The target is the bacterial addiction module toxin RelE.

Target sequence: MLASLSLICYNSSTVWQIEFYRDKNGREPLTAFLNGFPFKTRARVVKLIDLLAAYGVLLKEPYTRQIKGKIRELRIKDNLGQVRVLYFTFTGRRIVLLHGFLKKTDKTPGREIALAEKRMKDFIERYGGKS

Starting minibinder sequence: SLREMILRRKEEIRAAILSLEMTSEQLDEAMDEVMSTVKSSKDPEKEALINLANDVKMKLMILLYDVMKAQEAAEANQ

The two are predicted to dock like this:
């Protein structure tokens, strides 16, 4: 236990590659969402994304949660609220960040999931092999 | 090459952060310029270069945040 996580982090050659979803016009919706926050909030989100890159599928609750099918949720607590980043794992040790939002208990999570699913389908169609 | 440009800018910005000469606004502006240059290019590896620039920006944001936190701690511990 003492140094096992440190050893895993030290071996950076096995880390996952983080990709921001880009639409067909090259726009990155997650980047636009994050740019609406103060630097401190953006840095906290990015630190959690970096942790996700280091641990990938090993990063469990409470940091991540399965939402629907391949779509998972990265969970960041912040003074501005609970920031959520929807993502999926793709071939070649790639993690594709699809959609970000602030969660409130009376919000419509179905809309956020549906948007992430649409982006995942688009990504797979443009970059996914049939084999 | 654009890859060499990205890595040179990373080194320059890293040095400015460690010298306490970089604000978050300056970091954003510098990396927006790098990204604009990559996106406007006709380099056949444009997609990989965009991913590299995003990774560089993420690493630099983490560094700036950590430096700011260390500076705050040093000032409080007078």
């Amino acid at each position: 236990m003492l140094a096992s996580l440190s050893l895993i982090c030290y071996n950076s050659s096995t880390v996952w590659q983080i990709e921001f979803y880009r639409d067909k016009n090259g726009r990155e919706p997650l980047t636009a969402f994050l740019n609406g926050f103060p630097f401190k909030t953006r840095a906290r989100v990015v630190k959690l994304i970096d942790l996700l890159a280091a641990y990938g599928v090993l990063l469990k609750e409470p940091y991540t949660r399965q939402i629907k099918g391949k779509i998972r949720e990265l969970r960041i607590k912040d003074n501005l609220g609970q920031v959520r980043v929807l993502y999926f794992t793709f071939t070649g040790r790639r993690i594709v960040l699809l959609h970000g939002f602030l969660k409130k208990t009376d919000k419509t999570p179905g809309r956020e999931i549906a948007l992430a699913e649409k982006r995942m389908k688009d990504f797979i169609e443009r970059y996914g092999g049939k084999s | 090459s654009l890859r060499e440009m990205i890595l040179r800018r990373k080194e320059e910005i890293r040095a400015a952060i460690l010298s306490l000469e970089m604000t978050s606004e300056q970091l954003d502006e510098a990396m927006d310029e790098v990204m604009s240059t990559v996106k406007s290019s006709k380099d056949p590896e444009k997609e990989a270069l965009i991913n590299l620039a995003n990774d560089v920006k993420m690493k630099l944001m983490i560094l700036l945040y950590d430096v700011m936190k260390a500076q705050e701690a040093a000032e409080a511990n007078q």

Every structure and every effect on binding described here is a computed prediction, not a measurement.

Q: Binder Glu47 forms a salt bridge with target Arg22, while binder Asn54 rests on target Phe20 and hydrogen-bonds to Glu28. In which direction do glutamate 47 to isoleucine and asparagine 54 to arginine shift affinity?

A: Sharply downward, by prediction, so the starting design stays. The binder cannot be placed reliably. Isoleucine cannot keep the salt bridge and arginine may crowd its site, but either could be responsible.

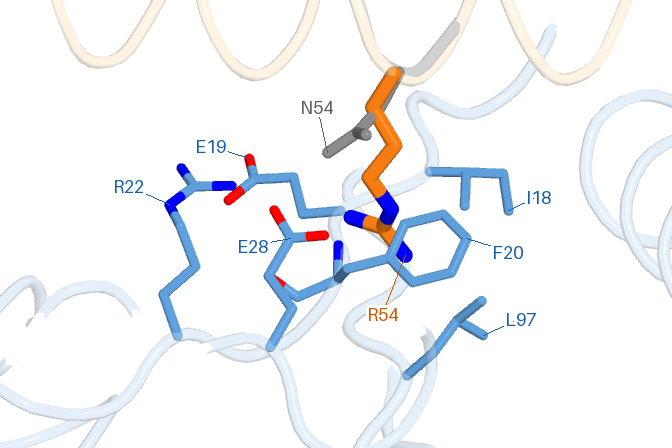
Asparagine 54 to arginine, overlaid on the earlier pose near target Phe20, Arg22 and Glu28, with the old side chain gray, the new one orange and target residues blue. Here and below, any dashes link polar atoms that lie close in one sampled model; a bond that most other predictions lack is treated as absent in the text.

Q: Binder Lys10 has no steady partner, Lys39 grazes target Gly26, and binder Glu47 pairs with target Arg22. How do lysine 10 to tyrosine, lysine 39 to arginine and glutamate 47 to aspartate alter the interaction?

A: The predicted interaction is enhanced, and all three carry forward. Binder Arg39 hydrogen-bonds to the backbone of target Gly26 and pairs with Glu28, while binder Asp47 keeps the salt bridge. Target Tyr10 gains contacts with binder Tyr10, Asp55, Val56 and Lys59. Arginine's broad charged tip can serve two partners, which may help, though no substitution is tested alone.

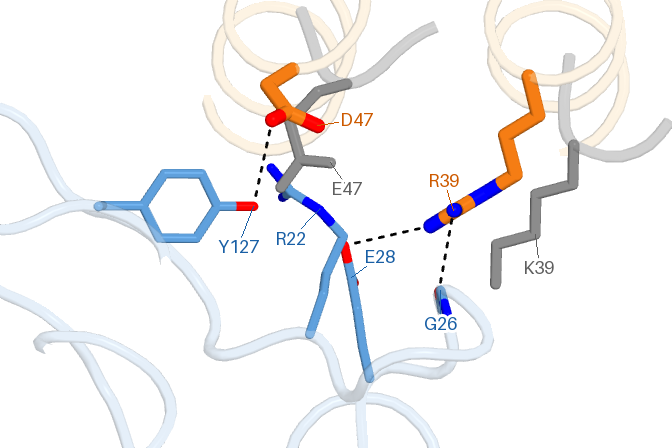
Glutamate 47 to aspartate and lysine 39 to arginine, with target Arg22, Gly26 and Glu28.

Q: Binder Leu7 lies against target Leu7 and Tyr10, and binder Leu64 against target Phe39. Are leucine 7 to methionine and leucine 64 to valine together enhancing, neutral or detrimental?

A: Strongly detrimental to predicted affinity, compared with the best design so far. No dependable pose emerges. Both new residues are hydrophobic, suggesting that shape matters at one site or both.

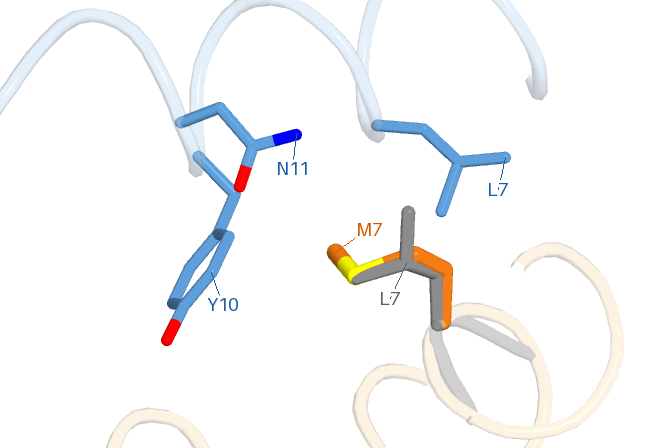
Leucine 7 to methionine, overlaid on the earlier pose near target Leu7, Tyr10 and Asn11.

Q: Tyr65, on the binder's third helix, lies across target Phe39, Lys40, Ala43 and Lys47 and hydrogen-bonds to Arg44. How does tyrosine 65 to tryptophan change binding?

A: It severely erodes predicted binding, leaving the pose uncertain. The larger ring probably fits this target helix poorly, and it lacks tyrosine's hydroxyl.

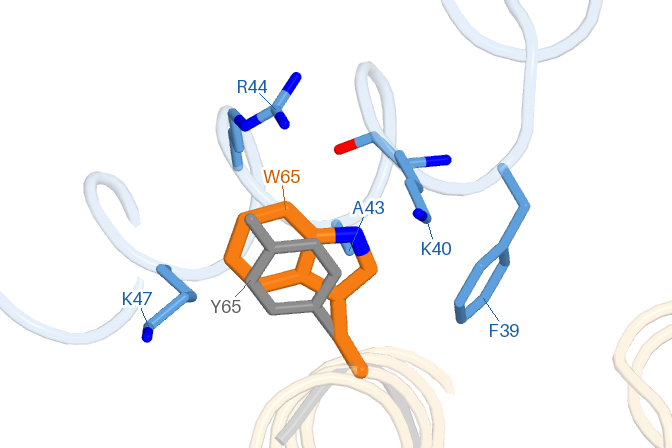
Tyrosine 65 to tryptophan, overlaid on the earlier pose near target Lys40, Ala43 and Arg44.

Q: Binder Asp55 hydrogen-bonds to target Tyr10, and binder Lys69 has no lasting contact. Which way do aspartate 55 to tyrosine and lysine 69 to glutamate move affinity?

A: Upward; predicted affinity rises, and both are kept. Binder Tyr55 settles against target Tyr10, binder Glu69 pairs with target Lys40, and binder Tyr65 adds packing against target Arg44. Binder Tyr10 and Val56 leave target Tyr10, and binder Met58 leaves target Ile18. The aromatic contact, the complementary charge or both may outweigh those losses.

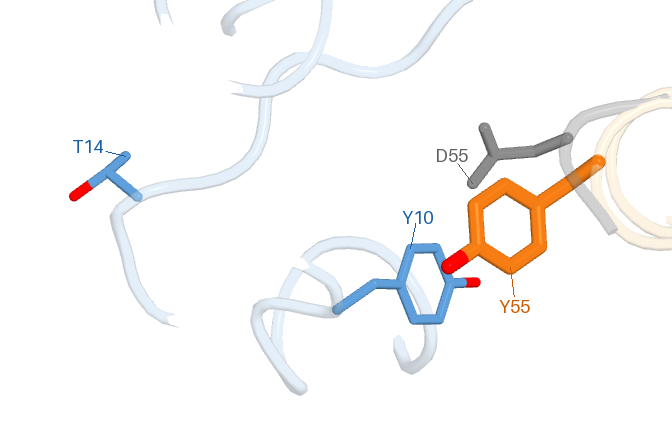
Aspartate 55 to tyrosine, with target Tyr10 and Thr14.

Q: Binder Leu64 leans on target Phe39. What does leucine 64 to isoleucine do to the interaction?

A: The modelled interaction is greatly diminished. Ile64 still meets target Phe39, but binder Tyr65 loses target Arg44, and binder Arg39 loses its bond to target Gly26. Isoleucine branches closer to the backbone, which may disturb how the helix sits.

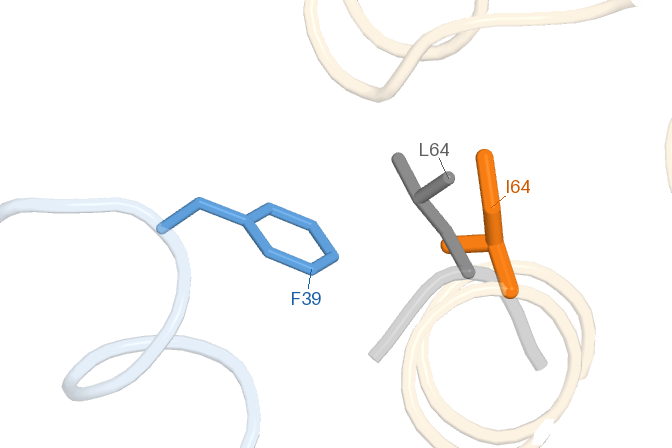
Leucine 64 to isoleucine, beside target Phe39.

Q: Binder Asp28 pairs with target Arg42, binder Glu45 sits in a loop without a steady partner, and Tyr65 spans the target helix from Phe39 to Lys47. How would you classify aspartate 28 to glutamate, glutamate 45 to glutamine and tyrosine 65 to lysine together?

A: Highly detrimental in the prediction, with no trustworthy pose. Trading a ring for a positive charge among target Lys40, Arg44 and Lys47 is a plausible cause, though the other substitutions may contribute.

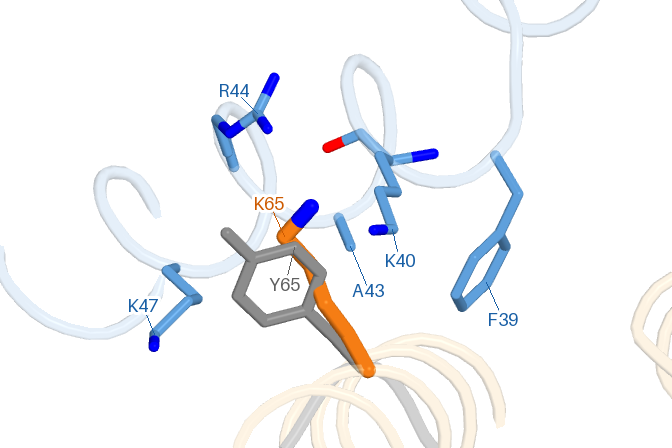
Tyrosine 65 to lysine, overlaid on the earlier pose near target Lys40, Arg44 and Lys47.

Q: Target Arg22 pairs with binder Asp47 and rests against binder Ile50. What happens to binding with aspartate 47 to glutamate and isoleucine 50 to glutamate?

A: Predicted binding erodes badly, and the binder finds no clear placement. The starting design accommodates Glu47, so lost hydrophobic contact or repulsion between the neighbouring glutamates seems a likelier cause than Glu47 alone.

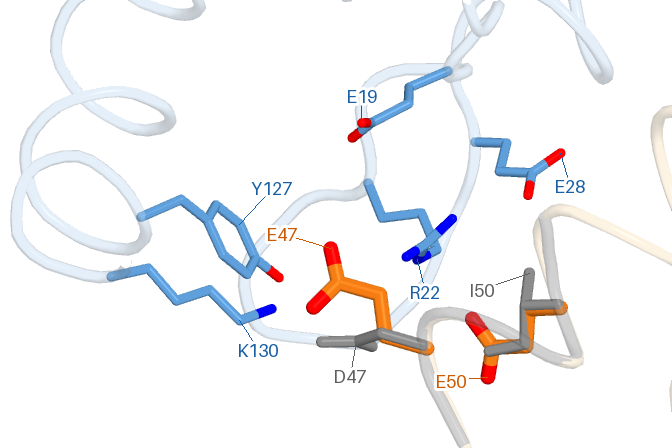
Aspartate 47 to glutamate and isoleucine 50 to glutamate, overlaid on the earlier pose near target Glu19, Arg22 and Glu28.

Q: Binder Leu52 has no stable contact, Leu64 touches target Phe39, and binder Glu72 pairs with target Lys40. Where does affinity go with leucine 52 to methionine, leucine 64 to phenylalanine and glutamate 72 to isoleucine?

A: Downward; computed affinity drops steeply. Without a reliable pose, extra bulk at position 64 and removal of the charge at 72 are only candidate explanations.

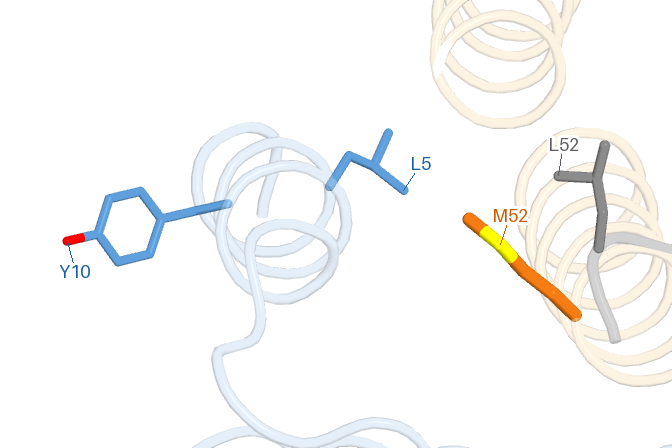
Leucine 52 to methionine, with target Leu5 and Tyr10.

Q: Binder Leu52 still lacks a steady partner, while Ile62 nestles among target Val46, Lys47 and Asp50. How do leucine 52 to glutamate and isoleucine 62 to phenylalanine alter the interaction?

A: The predicted interaction is diminished. Binder Phe62 retains only target Lys47. Binder Glu52 reaches target Leu5, Cys9 and Tyr10, and other contacts form nearby, but these gains may not offset a poorer fit at position 62.

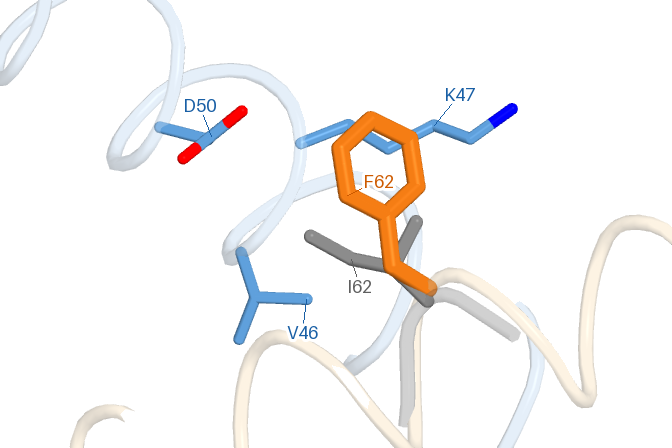
Isoleucine 62 to phenylalanine, with target Val46, Lys47 and Asp50.

Q: Binder Ala48 makes no consistent contact, and Asn54 engages target Phe20 and Glu28. Is combining alanine 48 to phenylalanine with asparagine 54 to phenylalanine enhancing, neutral or detrimental?

A: Detrimental to expected affinity. Binder Phe48 meets target Tyr10 and Asn11. Binder Phe54 touches both old partners but cannot hydrogen-bond, and binder Arg39, Ile50 and Met58 each lose contact with a partner. A small polar residue probably suits position 54 better.

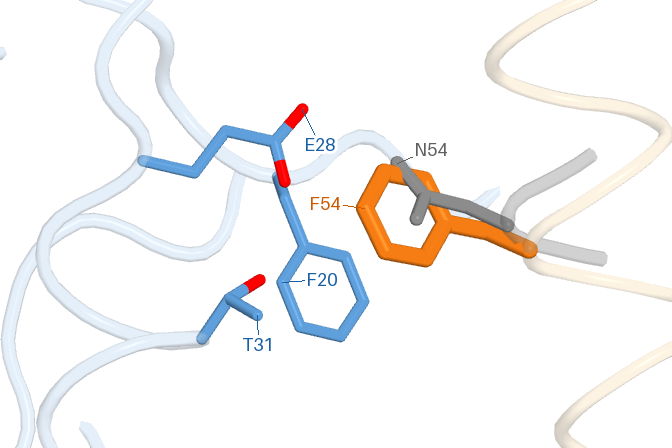
Asparagine 54 to phenylalanine, with target Phe20, Glu28 and Thr31.

Q: Met22 lies in a binder loop with no steady target contact. How does methionine 22 to isoleucine change binding?

A: It boosts predicted binding and joins the best design so far. Ile22 has no steady target contact either, so the contacts do not explain the gain.

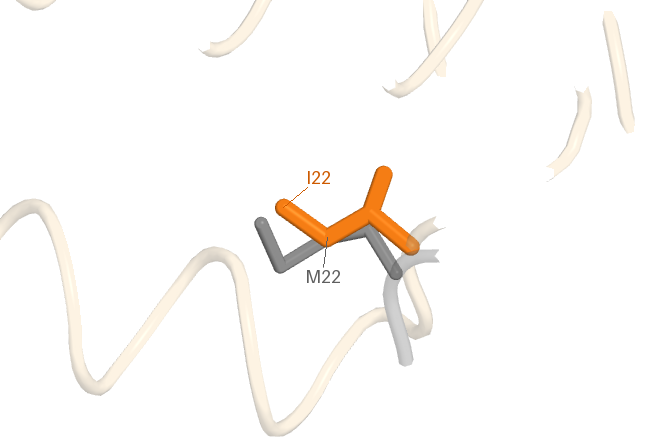
Methionine 22 to isoleucine, with no target residue close enough to draw.

Q: Binder Ile50 rests on target Arg22, while binder Asn51 hydrogen-bonds to that arginine and touches target Glu19. In which direction do isoleucine 50 to glutamate and asparagine 51 to lysine shift affinity?

A: Downward; affinity is expected to drop. Binder Glu50 pairs with target Arg22, but binder Asp47 loses that pairing, and Lys51 only brushes target Gln17 and Glu19. Hydrogen bonds from binder Arg39 and Asn54 also disappear. The new salt bridge seems to come at the expense of a wider polar network.

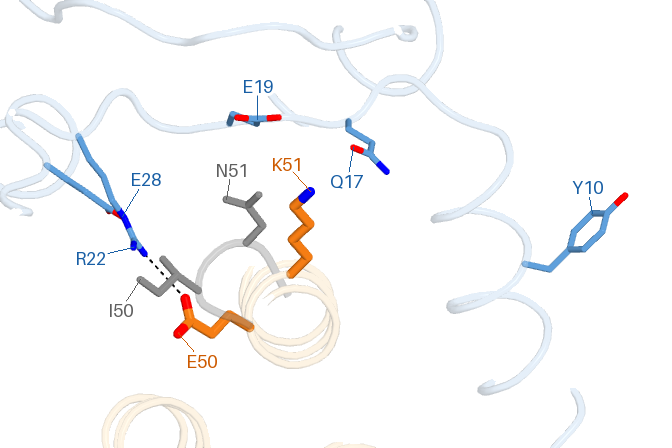
Isoleucine 50 to glutamate and asparagine 51 to lysine, with target Gln17, Glu19 and Arg22.

Q: Binder Arg14 touches target Ala3, and binder Tyr55 covers target Leu7 and Tyr10. What do arginine 14 to lysine and tyrosine 55 to aspartate do to the interaction?

A: The computed interaction is much diminished. Neither new residue holds a contact, and the pose shifts. Binder Met58 leaves target Ile49, and binder Lys59 trades its salt bridge with target Asp50 for contact with target Tyr10. One or both old residues probably help orient the binder.

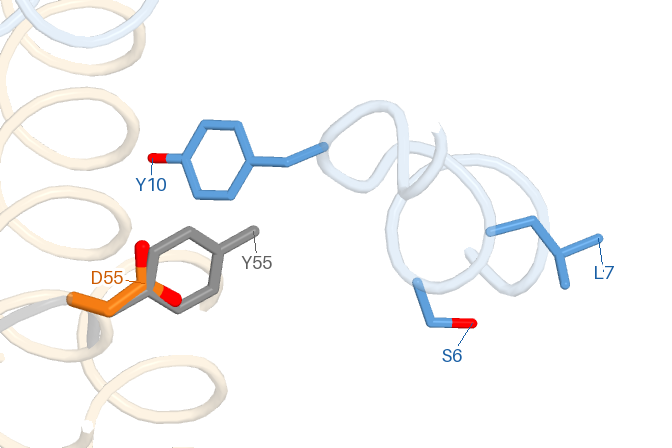
Tyrosine 55 to aspartate, with target Ser6, Leu7 and Tyr10.

Q: Leu7, on the binder's first helix, touches the target's own Leu7. Is leucine 7 to tyrosine enhancing, neutral or detrimental?

A: Detrimental to modelled affinity. Binder Tyr7 meets target Leu5 instead, perhaps because its ring is too large for the original contact.

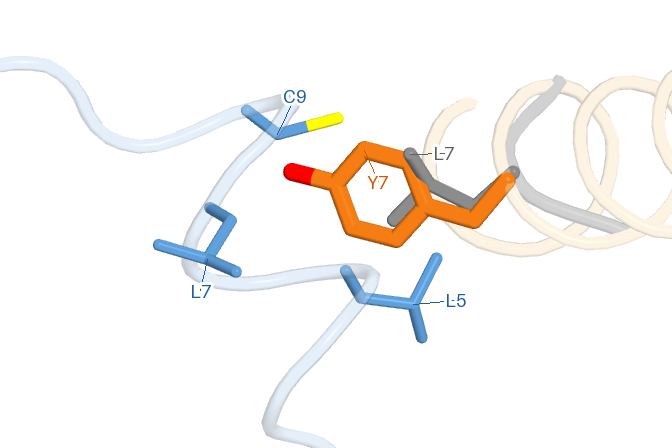
Leucine 7 to tyrosine, with target Leu5, Leu7 and Cys9.

Q: Binder Arg39 holds target Gly26 and Glu28, and binder Met58 sits among target Ile18, Phe20, Val46 and Ile49. How does binding respond to arginine 39 to histidine and methionine 58 to lysine?

A: Predicted binding erodes heavily. Binder His39 has no lasting partner, and Lys58 keeps target Val46 but turns to pair with Asp50. Binder Ile50 and Asn54 lose their contacts too. Histidine may be too short, and lysine's charge probably suits the hydrophobic patch poorly.

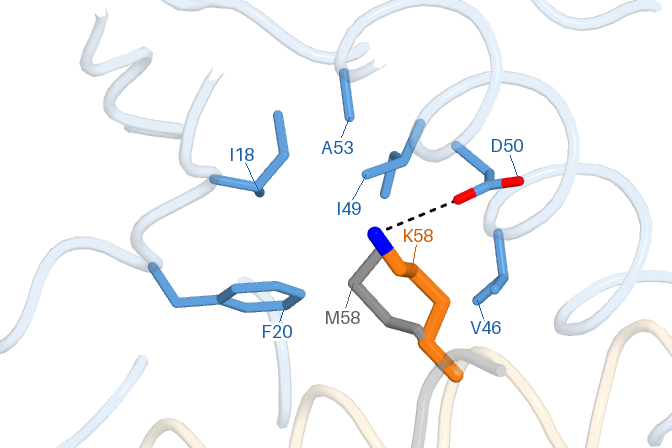
Methionine 58 to lysine, with target Ile18, Phe20, Val46, Ile49 and Asp50.

Q: Binder Lys59 pairs with target Asp50, and binder Met61 lies against target Phe39, Arg42 and Val46. Which way do lysine 59 to asparagine and methionine 61 to glycine move affinity?

A: Far downward, by prediction, with no convincing pose. The design gives up a charge and a hydrophobic side chain, and glycine tends to loosen helices. Any of these could contribute.

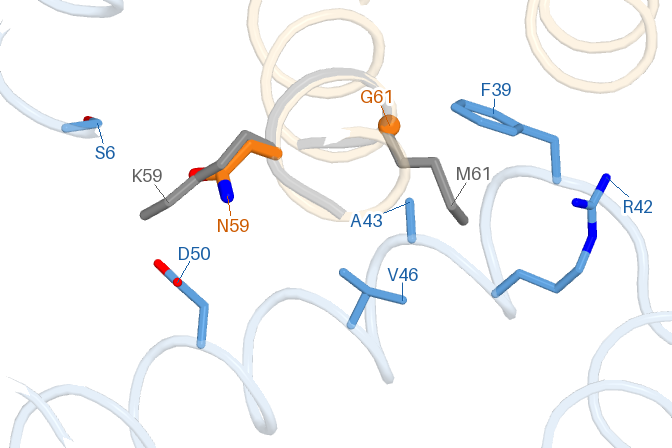
Lysine 59 to asparagine and methionine 61 to glycine, overlaid on the earlier pose near target Phe39, Arg42, Val46 and Asp50.

Q: Binder Asp47 pairs with target Arg22, and binder Tyr55 rests on target Leu7 and Tyr10. How do aspartate 47 to glutamate and tyrosine 55 to glutamine alter the interaction?

A: They leave the predicted interaction about the same and are not carried forward. Binder Glu47 keeps the salt bridge, and Gln55 hydrogen-bonds to target Gln17, which may compensate for the lost ring.

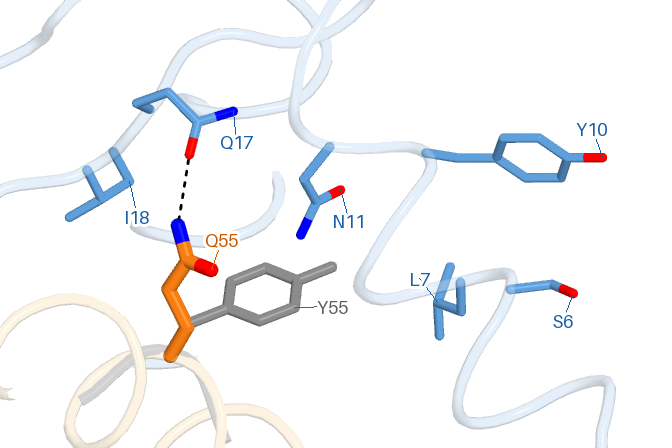
Tyrosine 55 to glutamine, with target Leu7, Tyr10 and Gln17.

The best design overall, predicted to bind far better than the start, carries lysine 10 to tyrosine, methionine 22 to isoleucine, lysine 39 to arginine, glutamate 47 to aspartate, aspartate 55 to tyrosine and lysine 69 to glutamate.

Final sequence: SLREMILRRYEEIRAAILSLEITSEQLDEAMDEVMSTVRSSKDPEKDALINLANYVKMKLMILLYDVMEAQEAAEANQ

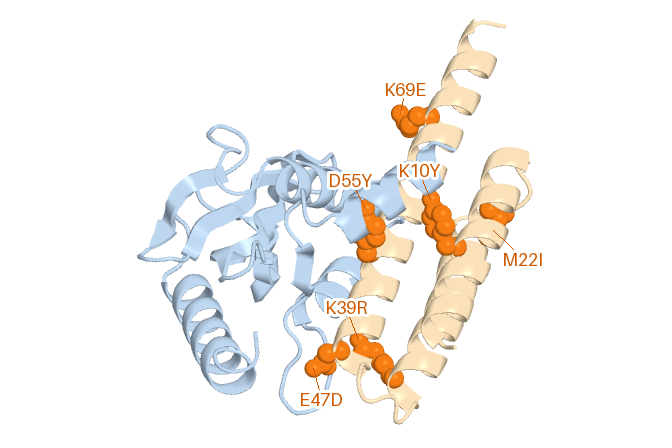
The final complex, with the target pale blue, the binder pale orange and side chains that differ from the start as orange spheres.

Against RelE, the predictions favor closely fitted hydrophobic side chains on the binder's third helix: Met58 on the target patch around Phe20 and Ile49, Met61 and Ile62 at target Val46, and Leu64 at target Phe39, with binder Tyr65 alongside. Near the target's N-terminus, they favor binder Leu7 and an uncharged tyrosine or glutamine at position 55.

Around this core they favor complementary polar residues on the binder: an acid at 47 for target Arg22, acids at 69 and 72 for target Lys40, Arg39 and Asn54 for target Glu28, and Lys59 for target Asp50. Many of these preferences are inferred from combined substitutions. Single substitutions support isoleucine at binder position 22 and argue against tyrosine at 7, isoleucine at 64 and tryptophan at 65. More tentatively, the predictions discourage charges at 50, 58 and 65, and bulky rings at 54 and 62.